# Side-chain preferences of a minibinder against the sulfur carrier ThiS

The surface covered by the binder ran across exposed β-strands, their adjoining loops and a short helix of ThiS, a sulfur carrier protein from Actinomycetes. Small aliphatic side chains lined the strands, while charged and polar groups clustered around the helix. A 93-residue minibinder met this surface mainly with its third and fourth helices.

Target sequence: MSVTVTANGRSVTLADGAAVTDLLDQLGWSNRTVAVEHNGEALIRSEHPTTSLRDGDTLEIVKAVAGG

Starting binder sequence: SHRIPPDEFFEFLKKELEEMGDKKKVAEYVAKLMVSEGWTSEEVKEWYFDMADYFDTIEDPEDRKIAKRLSIVTTKAFAKFEELIEELRKANQ

All structures and binding outcomes described here were computed from models, and none was measured. Each mutant was made from, and compared with, the best design available at that point, termed the template. Substitutions always refer to the binder.

## The fourth helix and the loop preceding the target's helix

Lys68Arg replaced a lysine that lay against target Ala42 and Ile44 and formed a salt bridge with Glu47. With this substitution in place, the binder was predicted to outbind the starting design, and it became the template. The arginine kept those interactions and also reached target Leu43, although binder Thr75 lost contact with Lys63. The broader guanidinium group probably covered more of the loop while still pairing with the glutamate.

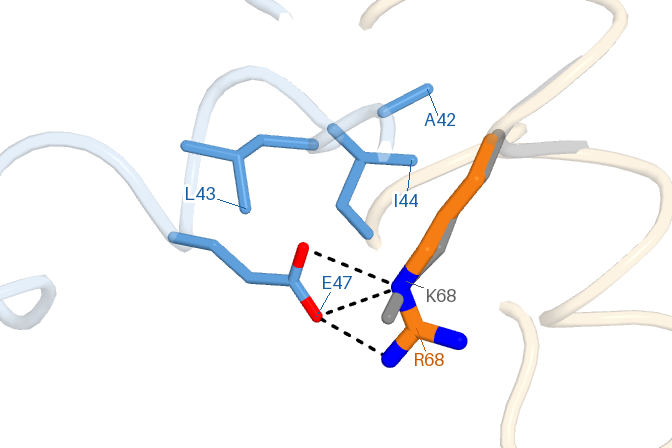
Lys68Arg beside target Ala42, Leu43, Ile44 and Glu47, with the old side chain in gray, the new one in orange and target residues in blue. Throughout, dashed lines are the polar contacts of just the one model drawn; a bond that most other predictions lack is treated as absent in the text.

Ala67Phe altered the neighboring residue, which only grazed target Ile44. The mutant was classed as strongly affinity-reducing in the prediction and was discarded. No reliable bound arrangement emerged, so the cause could not be examined, but the site may have lacked room for an aromatic ring.

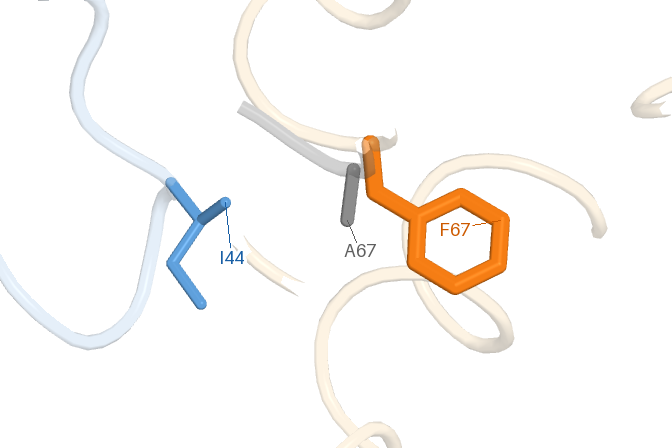
Ala67Phe shown with target Ile44.

Tyr48Phe+Ser71Leu changed a tyrosine resting on target Thr33 and a serine hydrogen-bonded to the backbone of target Leu43. The computed result was that binding deteriorated sharply, and neither substitution was retained. Phe48 still touched Thr33, Leu71 met Ala35 and Ile44, and Thr75 regained Lys63, but the backbone hydrogen bond disappeared. Covering a backbone polar group without supplying a partner is generally costly, although the pairing left the effect of the lost tyrosine hydroxyl unresolved.

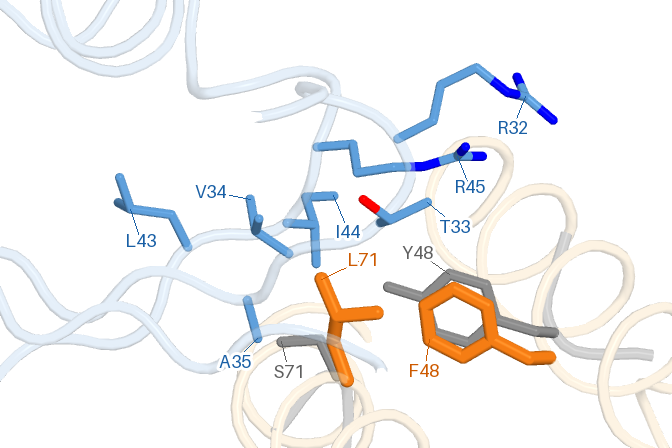
Tyr48Phe+Ser71Leu among target Arg32, Thr33, Ala35, Leu43 and Ile44.

## The third helix and the polar patch

Asp56Asn neutralized a residue that formed a salt bridge with target Arg45 and lay against Ser46, hydrogen-bonding to both its side chain and its backbone. The predicted consequence was greatly weakened binding, and the template was unchanged. Asparagine preserved the Ser46 interactions but lost the salt bridge. Since the two side chains are nearly the same size, the charge probably mattered. A carboxylate suits both a nearby arginine and the exposed backbone amides at the start of a helix.

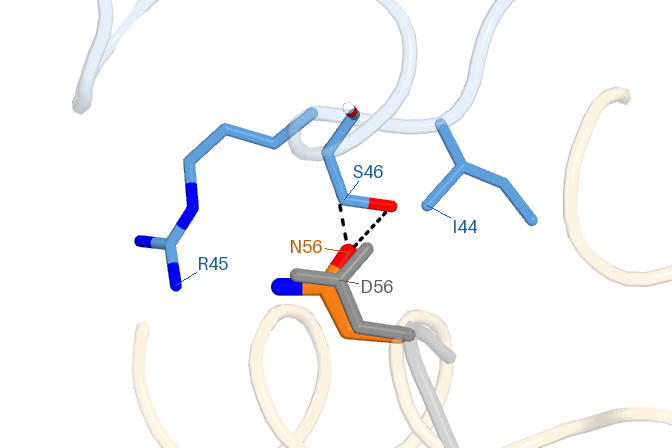
Asp56Asn beside target Ile44, Arg45 and Ser46.

Asp56Ser+Thr75Ser shortened the same aspartate along with a threonine that sat against target Val34, Ala35, Val62 and Ala64. With both serines in place, the modeled binder fell far short of the template and was set aside. Its position on the target could not be established with confidence. The loss of a charge at one site and a methyl group at the other may have loosened both regions, but their contributions could not be separated.

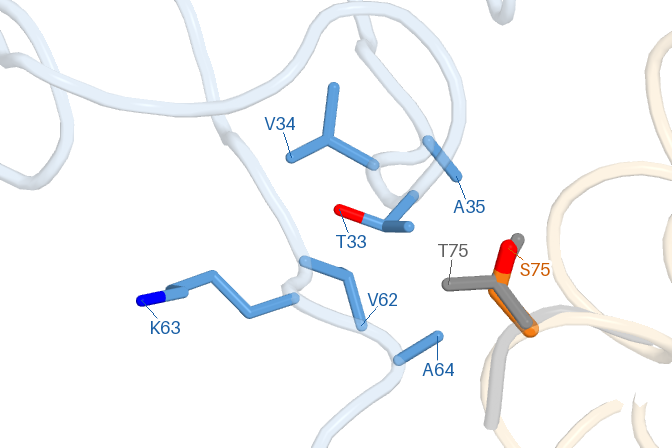
Thr75Ser, from the double mutant, with target Val34, Ala35, Val62 and Ala64.

Phe49Glu+Arg64Leu replaced a phenylalanine lying against target Arg32 and Thr33, and an arginine that touched target Ile44 and paired with Glu47. The prediction classed this mutant as affinity-enhancing, and it became the template. Glu49 formed salt bridges with Arg32 and Arg45, while Leu64 kept the Ile44 contact and gave up the ion pair.

The surroundings also adjusted. Binder Tyr48 exchanged target Thr33 for Ala64, Phe55 met Ile44, Arg68 left Ile44, and Asp53 lost its salt bridge with Arg45. An acid between arginines and a leucine against an isoleucine were both chemically plausible gains, but neither was tested alone.

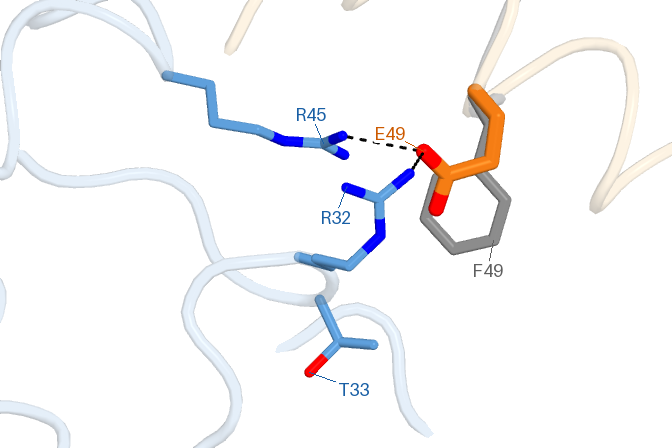
Phe49Glu, from the double mutant, with target Arg32, Thr33 and Arg45.

## Both sides of the interface, from the polar patch to the C-terminal loop

Tyr48Leu+Asp56Gln altered the tyrosine now touching target Ala64 and the aspartate, which in this template held Ser46 without a salt bridge to Arg45. Binding was predicted to deteriorate severely, so the pair was dropped. Leu48 scarcely reached Ala64, and Gln56 kept the hydrogen bond to the Ser46 backbone but lost the one to its side chain. Binder Phe55 and Ala79 also lost their contacts with Ile44 and Ala64, respectively. Either substitution could have unsettled the fit.

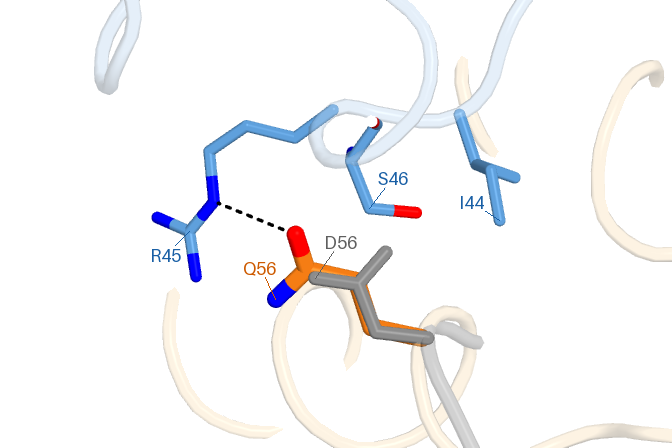
Asp56Gln, from the double mutant, beside target Ile44, Arg45 and Ser46.

Arg68Phe exchanged the arginine that covered target Ala42 and Leu43 and paired with Glu47. The computed consequence was much weaker binding, and the arginine stayed. The model gave no dependable placement for the binder. Taken with the lysine and arginine results, this suggested that the site needed a flexible, positively charged side chain and that hydrophobic bulk alone was insufficient.

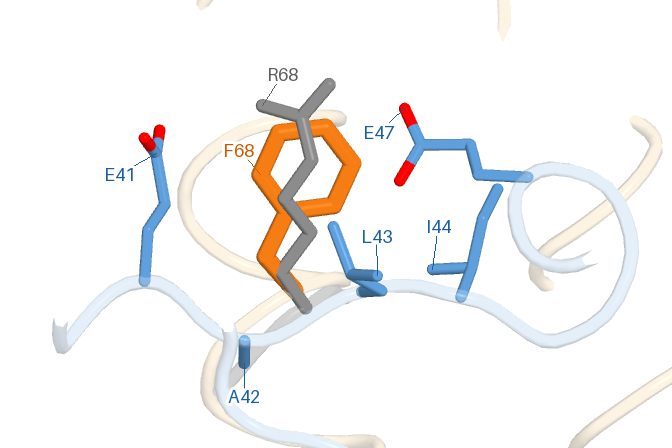
Arg68Phe with target Glu41, Ala42, Leu43, Ile44 and Glu47.

Tyr48Trp enlarged the ring that contacted target Ala64. With tryptophan in place, the binder was predicted to underperform the template by a wide margin and was not kept. The indole touched Arg32 and Thr33 as well as Ala64, and binder Asp53 and Asp56 regained salt bridges with Arg45. These added contacts did not explain the decline. A tyrosine may simply have fitted the site better, consistent with the poor predictions for the double mutants carrying phenylalanine or leucine there.

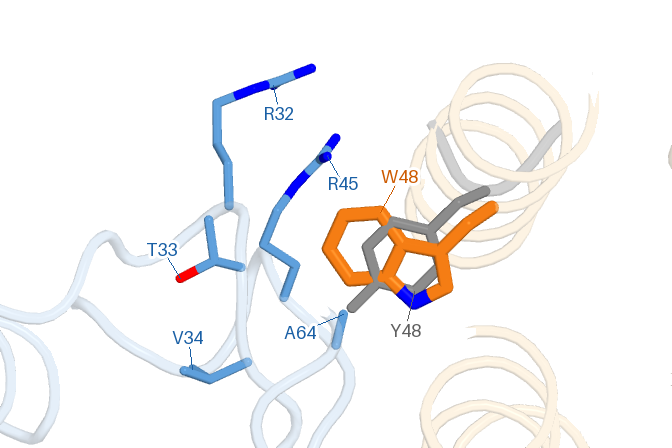
Tyr48Trp among target Arg32, Thr33, Val34, Arg45 and Ala64.

Phe78Arg replaced a fourth-helix ring that also lay against target Ala64. This mutant was classed as affinity-enhancing by the model and was adopted as the template. Arginine kept the Ala64 contact and gained no new partner, so the contacts left the improvement unexplained. Its aliphatic stem may have supplied the packing while its charged tip suited solvent better than a phenyl ring.

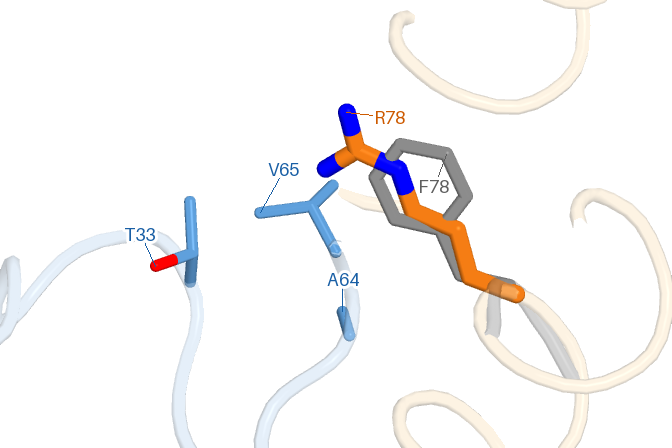
Phe78Arg with target Thr33, Ala64 and Val65.

Ala79Asn introduced an amide in place of a methyl group touching target Ala64. The prediction was that binding deteriorated, and alanine was retained. Asn79 hydrogen-bonded to the backbone of Lys63 and Val65 and lay against Ala64 and Val65. Binder Glu82 reached Gly67, and Asp53 and Asp56 paired with Arg45, but Thr75 lost Val34 and Lys63. The larger side chain may have eased the helix away from the strands, at a cost that the new bonds did not repay.

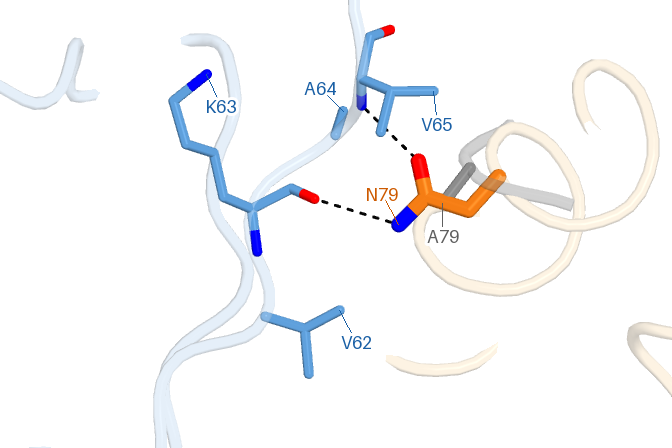
Ala79Asn beside target Val62, Lys63, Ala64 and Val65.

Lys76Glu reversed the charge of a residue resting on target Val62. The predicted consequence was essentially preserved binding, which left the template unchanged. Glutamate made only marginal contact with the valine, suggesting that neither this contact nor the positive charge contributed much.

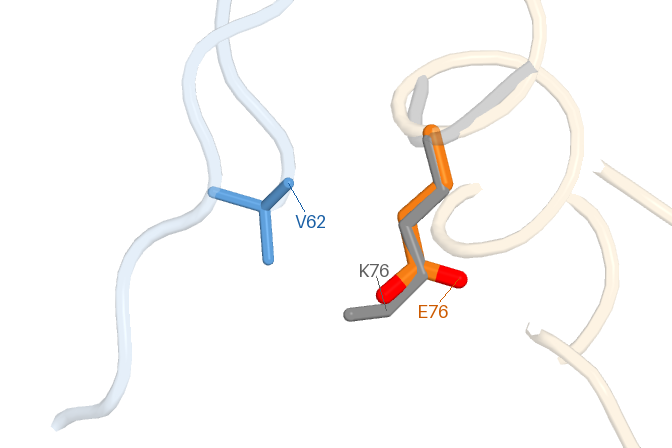
Lys76Glu shown with target Val62.

Tyr48Trp+Asp56Glu combined the larger ring, where tyrosine touched target Ala64, with a longer acid, where aspartate bonded to Ser46. With both in place, the modeled binder greatly underperformed the template and was rejected. Trp48 again met Arg32, Thr33 and Ala64. Glu56 kept the Ser46 interactions, touched Ile44 and bonded to the Arg45 backbone, while binder Phe55 and Leu64 lost Ile44 and Thr75 lost Lys63. The longer acid may have displaced its neighbors, but tryptophan alone had already been unfavorable, so the decline could not be assigned to glutamate.

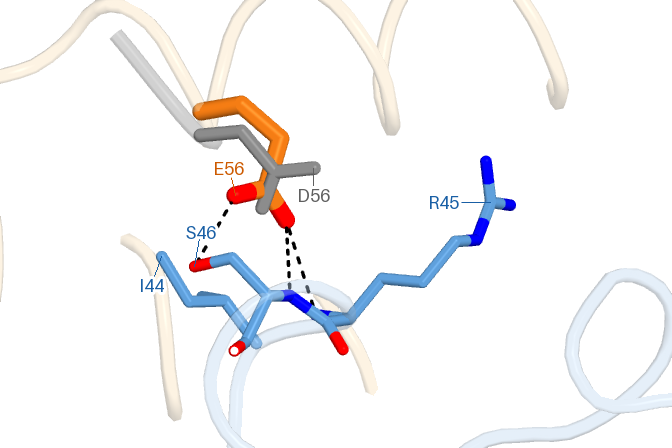
Asp56Glu, from the double mutant, beside target Ile44, Arg45 and Ser46.

## The strand surface and its surroundings

Ala79Val placed a branched, nonpolar side chain where alanine met target Ala64. The mutant was computed to be strongly affinity-reducing and was not carried forward. Valine kept the Ala64 contact, and Asp53 and Asp56 paired with Arg45, but binder Thr75 again lost Val34 and Lys63. Because a polar and a nonpolar replacement caused the same disturbance, size was the likelier constraint. The low helix propensity of valine may have added to the cost.

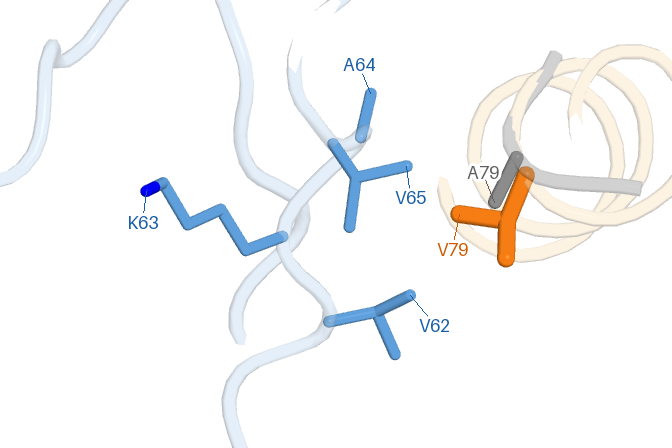
Ala79Val beside target Val62, Lys63, Ala64 and Val65.

Thr75Trp changed the residue nestled among target Val34, Ala35, Val62, Lys63 and Ala64. Predicted binding deteriorated drastically, and the threonine was kept. No trustworthy complex was obtained. An indole was probably too large for a position held so close to the strands.

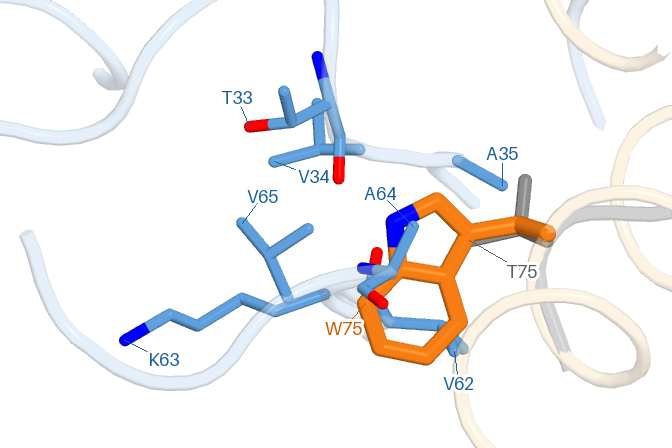
Thr75Trp laid onto the earlier design's pose, with target Val34, Ala35, Val62, Lys63 and Ala64.

Lys23Ile altered a second-helix residue that only brushed target Glu37. The expected consequence was binding preserved at about the same level, and the substitution was not adopted. Isoleucine made no persistent contact with the target, and binder Ile72 lost its contact with Glu37. Both interactions therefore seemed peripheral.

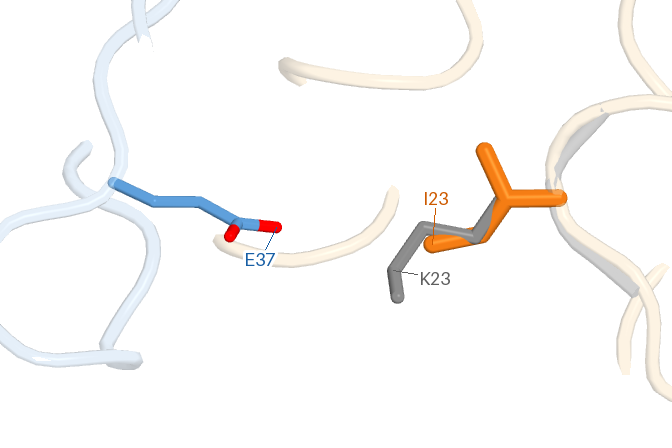
Lys23Ile shown with target Glu37.

Asp56Tyr replaced the acid bonded to the side chain and backbone of target Ser46. With tyrosine in place, the binder was predicted to fall well below the template, which was left as it was. The ring still touched Ser46 but formed no hydrogen bond to it. As with the other replacements here, the result was consistent with a need for a short, negatively charged acceptor.

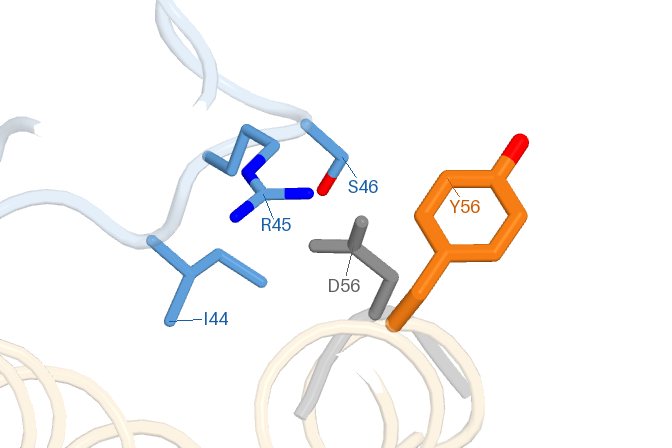
Asp56Tyr beside target Ile44, Arg45 and Ser46.

Lys76His put an imidazole in place of the lysine lying against target Val62. The prediction classed the mutant as roughly affinity-neutral, and lysine remained. Histidine maintained the valine contact. Together with the glutamate result, this pointed to a tolerant position at the rim of the interface.

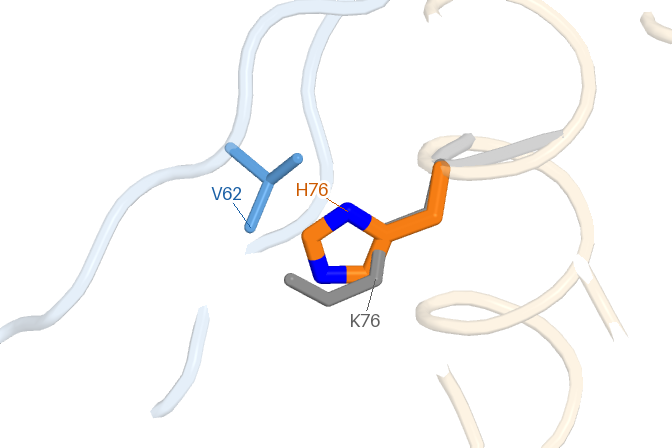
Lys76His shown with target Val62.

Thr75Ile exchanged the threonine contacting target Val34, Ala35, Val62, Lys63 and Ala64 for a larger residue with the same β-branching. Computed binding deteriorated sharply, and the mutant was discarded. Isoleucine touched the same residues, and binder Asp53 and Asp56 paired with Arg45, so the contacts alone did not account for the loss. The site may have required the particular size or hydroxyl group of threonine.

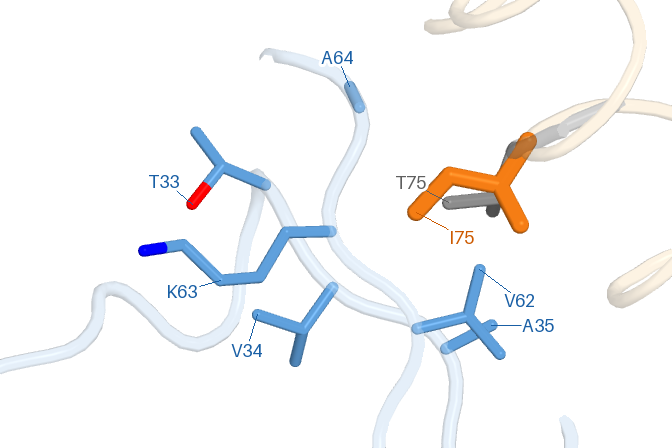
Thr75Ile among target Val34, Ala35, Val62, Lys63 and Ala64.

## What the ThiS surface favored

The best design carried Phe49Glu+Arg64Leu+Lys68Arg+Phe78Arg. It was predicted to bind far better than the starting design, and its interface was modeled with confidence.

Final binder sequence: SHRIPPDEFFEFLKKELEEMGDKKKVAEYVAKLMVSEGWTSEEVKEWYEDMADYFDTIEDPEDLKIARRLSIVTTKARAKFEELIEELRKANQ

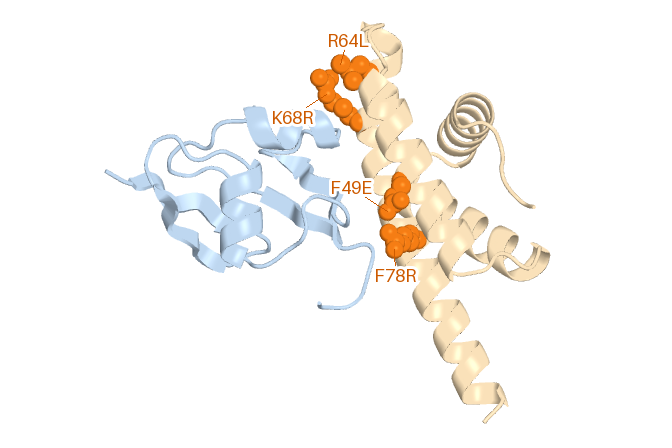
The final complex, with the target in pale blue, the binder in pale orange and the side chains that differ from the start as orange spheres.

Around the target's short helix, the predictions favored precisely matched polar groups. Binder position 56 preferred aspartate, bonded to Ser46, and position 68 preferred arginine, covering Ala42 and Leu43 while pairing with Glu47. Ser71 supplied a hydrogen bond to the Leu43 backbone, although its importance was not isolated. Glu49, facing target Arg32, and Leu64, joining Phe55 against target Ile44, were favored as a pair.

Over the strands and adjoining loops, the predictions favored a close fit, with threonine at binder position 75 and alanine at 79 alongside the untested Ile72. Tyrosine at 48 and arginine at 78 were the preferred additional partners for target Ala64. Positions 23 and 76 tolerated the changes tried.

The predictions argued against added bulk at binder positions 48, 67, 75 and 79, and against removing the charge at 56 or 68. Extra hydrogen bonds or salt bridges were no assurance of better predicted binding, particularly when they came at the expense of the fit around Thr75.